The target is a FecR protein domain-containing protein from Comamonadaceae.

Target sequence: MKLQKWTVLASLMLAATVASAQSAAPALSASEHAGFMKNVRGDVQLLSASGVMRPAQAGDVVAPIERIVTGKDAAASVVLRDGTTIVLGPSSRLDLKEFSFNSTTQDGGMIVSLVRGTLRMVTGLIGKSNPDAVRVETQTATIGIRGTDFIVQADNP

Starting minibinder sequence: EEYYFRLLFVGAGKEIREEVEEIFRRHIDEAEDEEEILEAFEEAREEAREEFPDLPPMTLVYNPRGKMTKEEAEEIREDNYANITFN

Here is the predicted structure of the unmutated complex.
Amino acid sequence: MKLQKWTVLASLMLAATVASAQSAAPALSASEHAGFMKNVRGDVQLLSASGVMRPAQAGDVVAPIERIVTGKDAAASVVLRDGTTIVLGPSSRLDLKEFSFNSTTQDGGMIVSLVRGTLRMVTGLIGKSNPDAVRVETQTATIGIRGTDFIVQADNP
Amino acid sequence: EEYYFRLLFVGAGKEIREEVEEIFRRHIDEAEDEEEILEAFEEAREEAREEFPDLPPMTLVYNPRGKMTKEEAEEIREDNYANITFN
Repeated sequence: MKLQKWTVLASLMLAATVASAQSAAPALSASEHAGFMKNVRGDVQLLSASGVMRPAQAGDVVAPIERIVTGKDAAASVVLRDGTTIVLGPSSRLDLKEFSFNSTTQDGGMIVSLVRGTLRMVTGLIGKSNPDAVRVETQTATIGIRGTDFIVQADNP
Repeated sequence: EEYYFRLLFVGAGKEIREEVEEIFRRHIDEAEDEEEILEAFEEAREEAREEFPDLPPMTLVYNPRGKMTKEEAEEIREDNYANITFN
């Protein structure tokens, strides 16, 4: 029966077509991104440097100067290129003021500004290699990070 | 039990600071896992601001698995610049 041979060829062509469509998704090759959104729950917005807001979705690429805003009852997590994980709690605003990471040399640094709300940070390769290169800023403090897992909250009227 | 966090206040007296810290400890103690703790911090913040609406801006740092000495916490406040070491 020739039909089985044609079915195999059609399946291979379909797999190739699906693979081609899937390959159009990644902007992950952009070396200028800081990381990506891992989890998004509730109202989470990404705010560009120019002030344009867009809804965040899991997998969205985050640029170094973008801001993440969570609403009431919302939460988000971001994984940075060095493996740092940031979980942003409800009613929070986080600014990625600086981020650089060279995966070959492991040189890098980051400045994260928590304008309001709560974050939990689990440090990645930057913090493990050079803890002094990781800073968290709030209105009232600049926090040099030497631990691997911590929470910061900022309450600004 | 040892301190795991320090609140930073501008203009607040010691008594109000201790009352706000107690609100946070109560909510944190009620959190049963790591997902609940961020909600606990937000609930504590809301309660503290409701009870003390004139609080100045504040920062809290908490290490769920480590310690912060009293000396480290006082240095943060005095300098308005913090270096926090967690083991």

All structures and binding effects described here are computed rather than measured, and however reasonable they look, they remain predictions.

## Design 1: L55N

With L55N, predicted affinity is essentially unchanged. Leu55 lies in a binder loop and only grazes target Pro157, as does the asparagine that replaces it. Elsewhere, binder Glu39 gains contact with target Pro90. Exchanging a hydrophobic side chain for a polar one of similar size costs nothing evident, which suggests that the leucine buries little surface against the target. The starting design remains the parent.

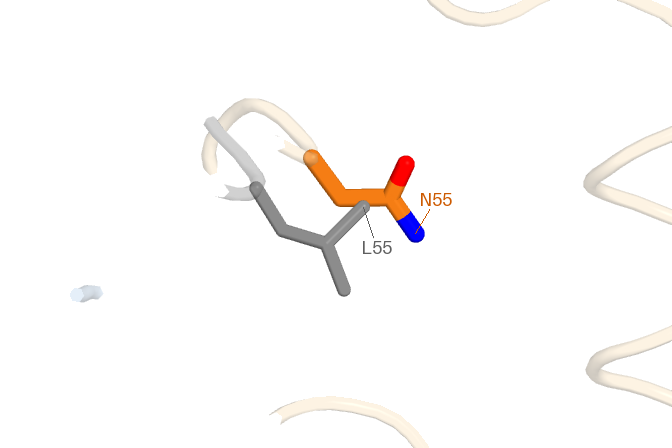
L55N, with the old side chain in gray and the new one in orange; target residues, blue in these close-ups, are too distant to appear here. In every panel, a dashed line is a polar contact in that particular model; the text follows the consensus of the predictions, so the two can differ.

## Design 2: F86A

F86A is predicted to impair binding severely. Phe86, in a loop near the binder's C-terminus, has no steady contact with the target, and Ala86 merely brushes target Thr140 and Ala141. Some contacts form elsewhere, but binder Phe24 loses target Gln153, binder Leu38 loses target Val87, and the salt bridge from binder Glu39 to target Arg41 breaks. The ring may support the interface indirectly, through the binder's own packing. The substitution is dropped.

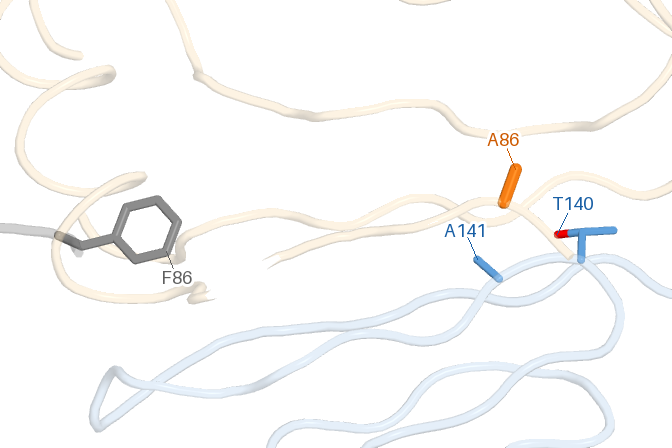
F86A beside target Thr140 and Ala141, with the old binder superimposed on the new pose.

## Design 3: R49E

The R49E design is expected to be a much weaker binder. From the binder's second helix, Arg49 forms a salt bridge with target Asp155 and rests against target Pro157. Glutamate instead puts one negative charge beside another, and binder Pro57 also loses its contact with Pro157. Turning attraction into repulsion probably explains the loss, which new contacts from binder Leu38 and Asn87 do not offset. Arg49 stays.

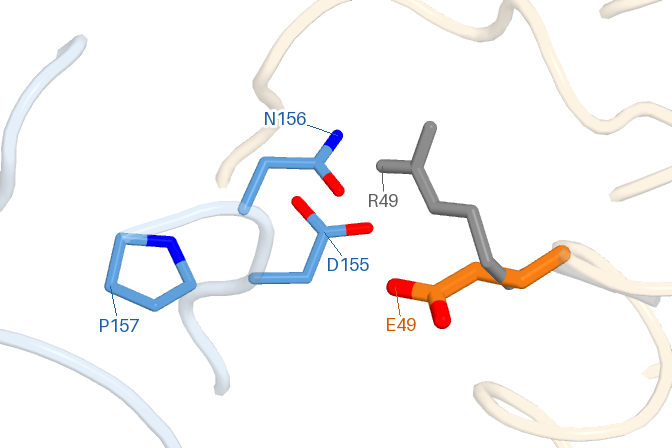
R49E with target Asp155, Asn156 and Pro157.

## Design 4: F24Y

F24Y is predicted to improve binding. Phe24, in the binder's first helix, lies against target Gln153, and Tyr24 forms a hydrogen bond with that residue. Tyrosine keeps the aromatic ring while adding a hydroxyl suited to a glutamine amide, a likely source of the gain. Binder Val10 also picks up contact with target Thr140, and binder Pro64 with target Phe150 and Ile151. This design becomes the parent.

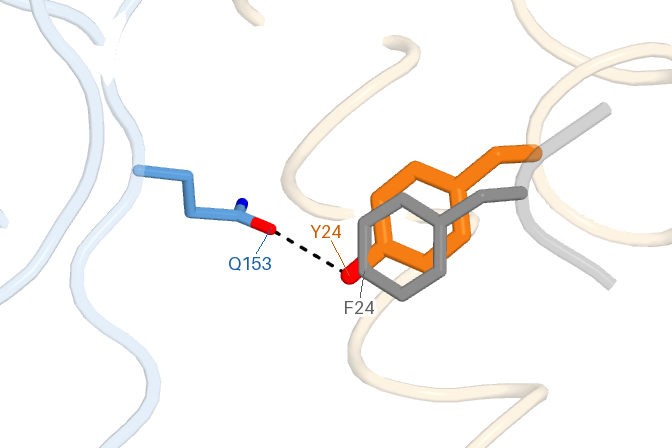
F24Y with target Gln153.

## Design 5: E34Y

Predicted affinity is lower with E34Y. In the parent, Glu34 of the binder's second helix lies against target Arg120, and tyrosine keeps that contact without adding another. The substitution removes a negative charge beside the arginine, with which Glu34 forms a salt bridge in the starting design. In this setting the ring may offer too little in exchange. The parent is retained.

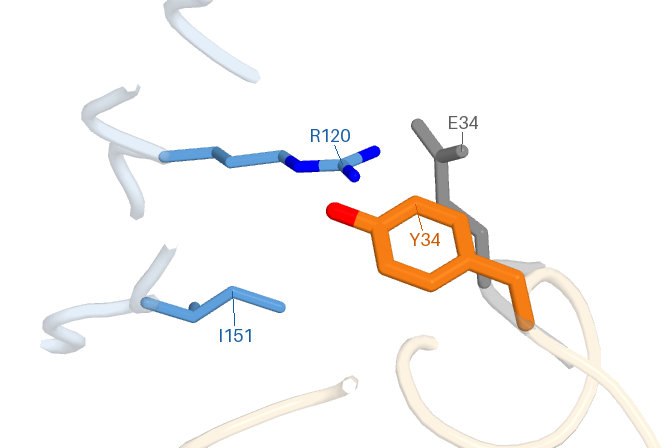
E34Y near target Arg120 and Ile151, with the old binder overlaid on the new pose.

## Design 6: E39D+P57M+N83S

Together, E39D+P57M+N83S leave predicted affinity about where it was. In the binder's second helix, Asp39 preserves the salt bridge to target Arg41 but loses the contact that the longer glutamate makes with target Pro90. In the loops, Met57 reaches target Gln139, Thr140 and Asn156 as well as the Pro157 that proline touches. Ser83 forms a backbone hydrogen bond with target Gly144, which Asn83 only skims. Gains and losses may cancel, or each may be small. None of these substitutions is carried forward.

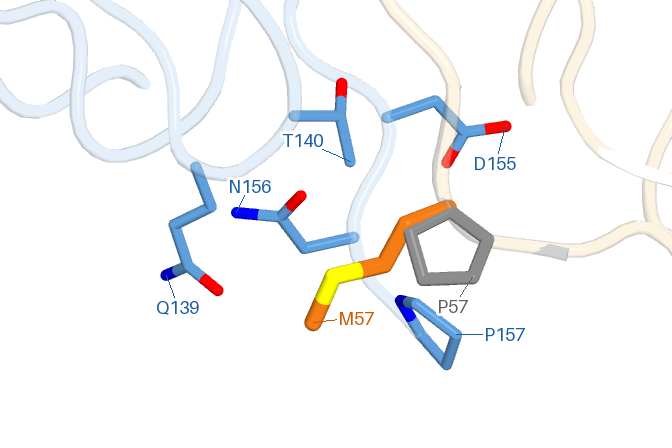
P57M with target Gln139, Thr140, Asp155, Asn156 and Pro157.

## Design 7: D79T

D79T makes no appreciable difference to predicted binding. Asp79, in a binder loop, has only glancing contact with target Arg146, and threonine has no steady partner on the target. The contacts of binder Val10 with target Thr140 and binder Pro64 with target Ile151 also lapse. The aspartate seems too loosely associated with the arginine for its charge to matter much. The F24Y design is still the parent.

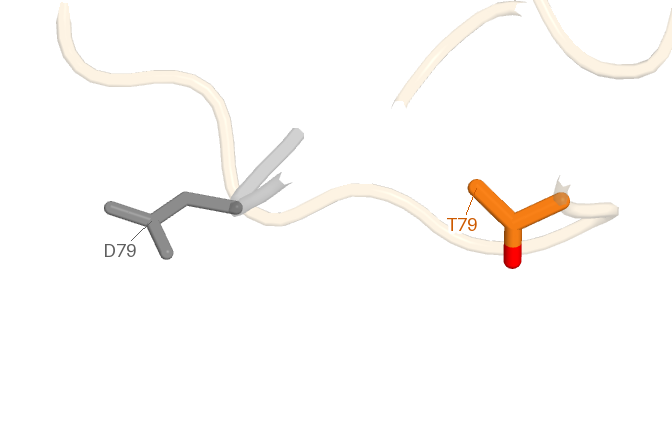
D79T, with the old binder superimposed on the new pose and no target residue near enough to show.

## Design 8: E34Y+M58Y+L60W

The design carrying E34Y+M58Y+L60W is expected to be a stronger binder. Tyr34 again lies against target Arg120, but now also forms a hydrogen bond with target Asp149. Positions 58 and 60 belong to the binder's second strand, which pairs with a target strand through backbone hydrogen bonds. Tyr58 keeps methionine's backbone bond and packing with target Asp155, and Trp60 keeps leucine's backbone bond with target Gln153.

Since E34Y alone is unfavorable, one or both strand substitutions must matter to the prediction, although their own contacts are unchanged. They may adjust the binder's packing so that Tyr34 can reach Asp149. All three pass into the new parent.

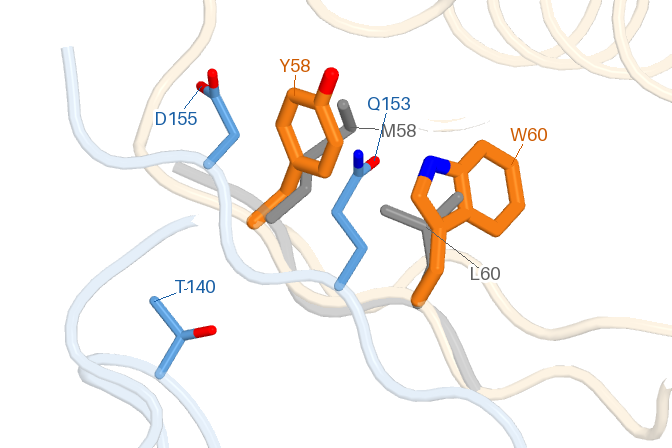
M58Y+L60W with target Thr140, Gln153 and Asp155.

## Design 9: E46D

Predicted affinity falls sharply with E46D. Glu46, in the binder's second helix, forms a salt bridge with target Lys72. Aspartate has the same charge but is one methylene shorter, and it makes no steady target contact. Along the same helix, Leu38 loses target Gly89, Glu39 loses its salt bridge to target Arg41, and Arg45 leaves target Gln153 and comes near the like-charged target Arg116. Shorter reach and aspartate's poorer helix propensity may both contribute. Glu46 is kept.

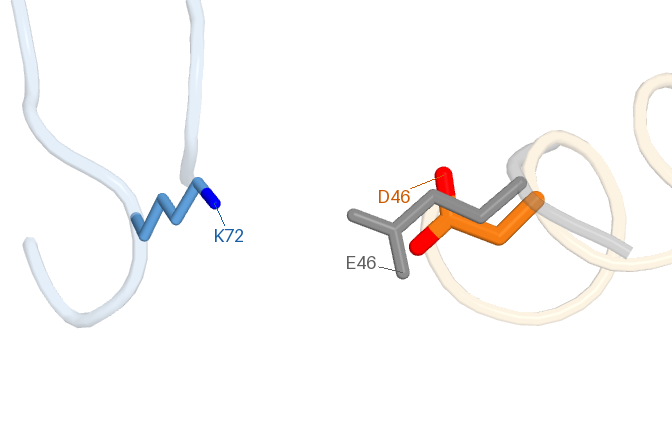
E46D with target Lys72.

## Design 10: W60V

With W60V, predicted binding holds roughly steady. Binder Val60 makes the same backbone hydrogen bond to target Gln153 as tryptophan does, and as leucine did earlier. The position appears to serve the interface through its main chain and to accept hydrophobic side chains of very different sizes. The large ring is therefore unlikely to be essential to the gain in design 8. The parent keeps Trp60.

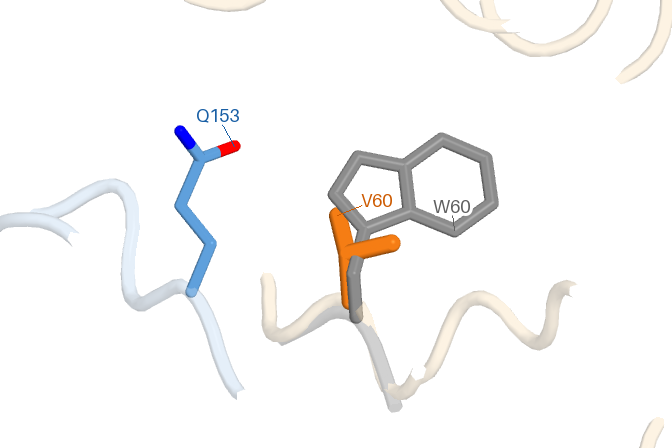
W60V with target Gln153.

## Design 11: F9M

Predicted affinity is higher with F9M. Neither phenylalanine nor methionine at this binder loop position makes steady contact with the target. Binder Pro57 gains contact with target Thr140, while the binder's C-terminal tail gives up a backbone hydrogen bond from Thr85 to target Thr142 and the contacts of Asn87 with target Thr138 and Thr140. These changes do not explain the improvement, though a flexible methionine might fit better within the binder. The design becomes the new parent.

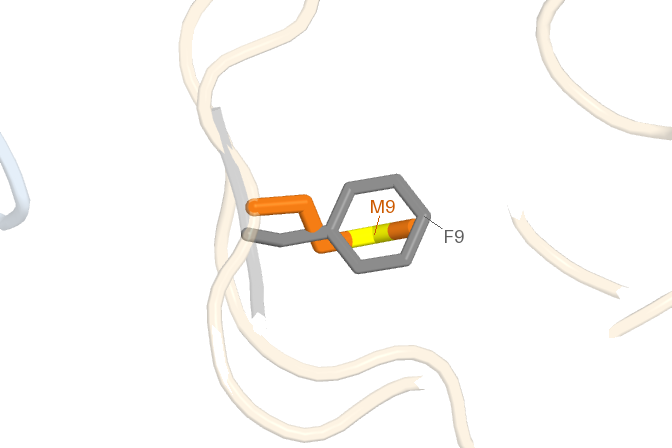
F9M, with no target residue close enough to be drawn.

## Design 12: L55W

L55W is predicted to impair binding. Binder Leu55 lightly touches target Pro157, whereas the larger tryptophan finds no steady target contact. Binder Tyr34 loses its packing against target Asp149 and binder Pro57 parts from target Thr140, although binder Ile84 gains target Ile143. Because asparagine is tolerated here in an earlier parent, the likelier cause is the ring's bulk disturbing the loop, rather than the loss of leucine. The substitution is discarded.

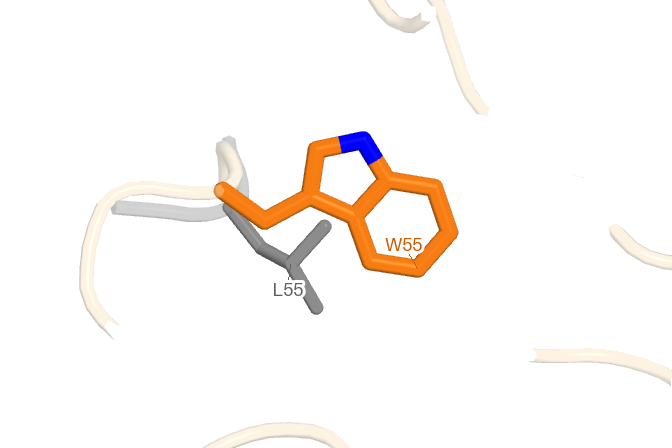
L55W, which has no target residue near enough to show.

## Design 13: Y34E

The Y34E reversion is expected to give a weaker binder. Glutamate still lies against target Arg120, but the packing and hydrogen bond between binder Tyr34 and target Asp149 disappear. Binder Leu38 also loses target Thr118, while binder Pro64 gains contact with target Arg120, Asp149 and Phe150. Read alongside design 5, this suggests that tyrosine is preferable only when the rest of the binder lets it engage Asp149. Tyr34 stays.

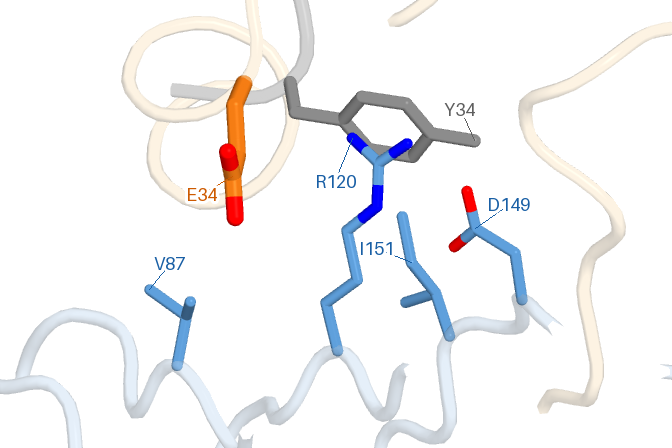
Y34E with target Val87, Arg120, Asp149 and Ile151.

## Design 14: N83V

N83V lowers predicted affinity. Binder Asn83 sits in a loop at the fringe of target Ile143, Gly144 and Arg146, and valine is just as marginal beside target Thr142 and Gly144. Such faint contacts do not account for the decline. Serine, in design 6, forms a backbone hydrogen bond here without a net penalty to that combination, so a small polar residue may suit the loop better than a branched hydrophobic one. The parent is unchanged.

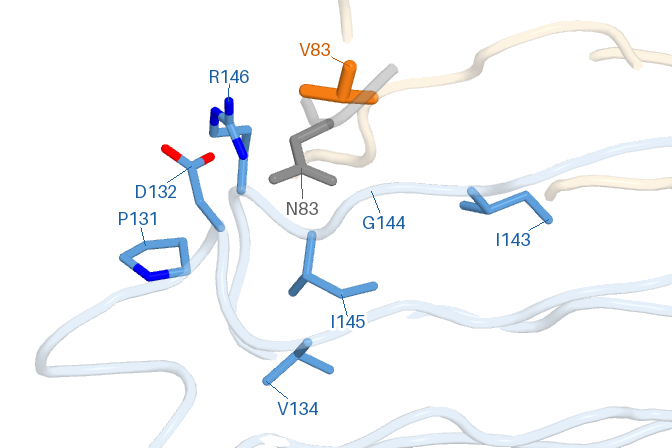
N83V with nearby target residues, including Ile143, Gly144, Ile145 and Arg146.

## Design 15: F41W

F41W is predicted to impair binding greatly. Phe41, in the binder's second helix, nestles against target Thr118, Ile151 and Gln153 and makes a backbone hydrogen bond to Gln153. Tryptophan retains all of these, so the contacts alone do not reveal the cause. The larger ring may crowd a space that phenylalanine already fills between the helix and the target's sheet. Phe41 is retained.

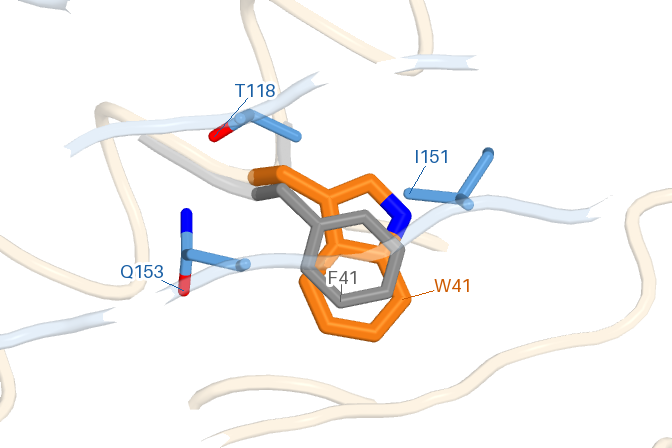
F41W with target Thr118, Ile151 and Gln153.

## Design 16: R49W

With R49W, the design is expected to be a weaker binder. Tryptophan lies against target Asp155 and Pro157 but cannot replace the salt bridge from binder Arg49 to Asp155, and the binder's pose shifts. The penalty is milder than that of R49E in an earlier parent. This fits the idea that removing the positive charge forfeits an attraction, whereas reversing it also adds repulsion. The parent keeps Arg49.

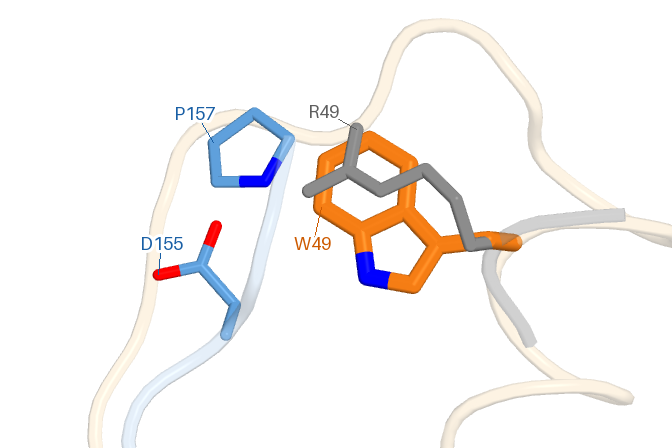
R49W with target Asp155 and Pro157.

## What the predictions favor

The best design overall is design 11, which carries F9M+F24Y+E34Y+M58Y+L60W. Its predicted affinity is much higher than that of the starting design, and its interface is modelled with confidence.

Final sequence: EEYYFRLLMVGAGKEIREEVEEIYRRHIDEAEDYEEILEAFEEAREEAREEFPDLPPYTWVYNPRGKMTKEEAEEIREDNYANITFN

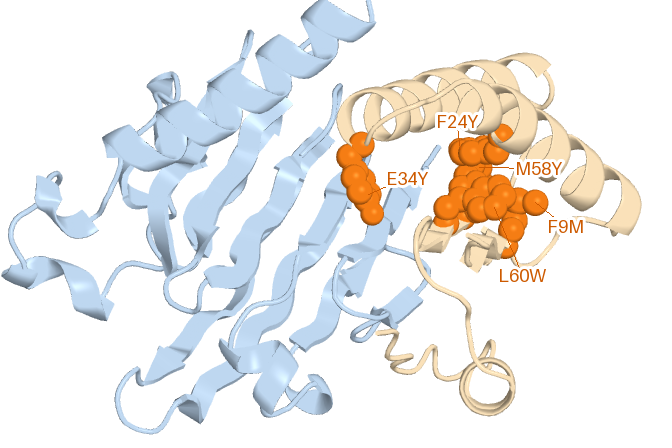
The final complex, with the target in pale blue, the binder in pale orange and the side chains that differ from the start as orange spheres.

The predictions favor a binder that pairs a strand with the target's sheet and lays a helix across its face. Binder Tyr58, Trp60 and Tyr62 make backbone hydrogen bonds with target Asp155, Gln153 and Ile151, and position 60 tolerates valine as well as tryptophan. Between them, binder Thr59 offers a hydroxyl to target Thr138 and Thr140, and binder Val61 covers target Ile143.

On the helix, hydrophobic Ile37, Leu38 and Phe41 gather around target Ile151, with phenylalanine strongly preferred to tryptophan at 41. Tyrosines are favored where they can hydrogen-bond: binder position 24 with target Gln153 and, in the context of the strand substitutions, position 34 with target Asp149. Around this core, the models favor binder Arg45 and Arg49 facing target Asp155, an acidic side chain near target Arg41, and glutamate rather than aspartate at binder position 46.

The substitutions to avoid are those that remove or reverse the charge at binder position 49, add bulk at 41 or 55, or put valine at 83. Residues without steady target contacts also deserve care, since the predictions favor methionine over phenylalanine at binder position 9 and strongly disfavor trimming binder Phe86 to alanine.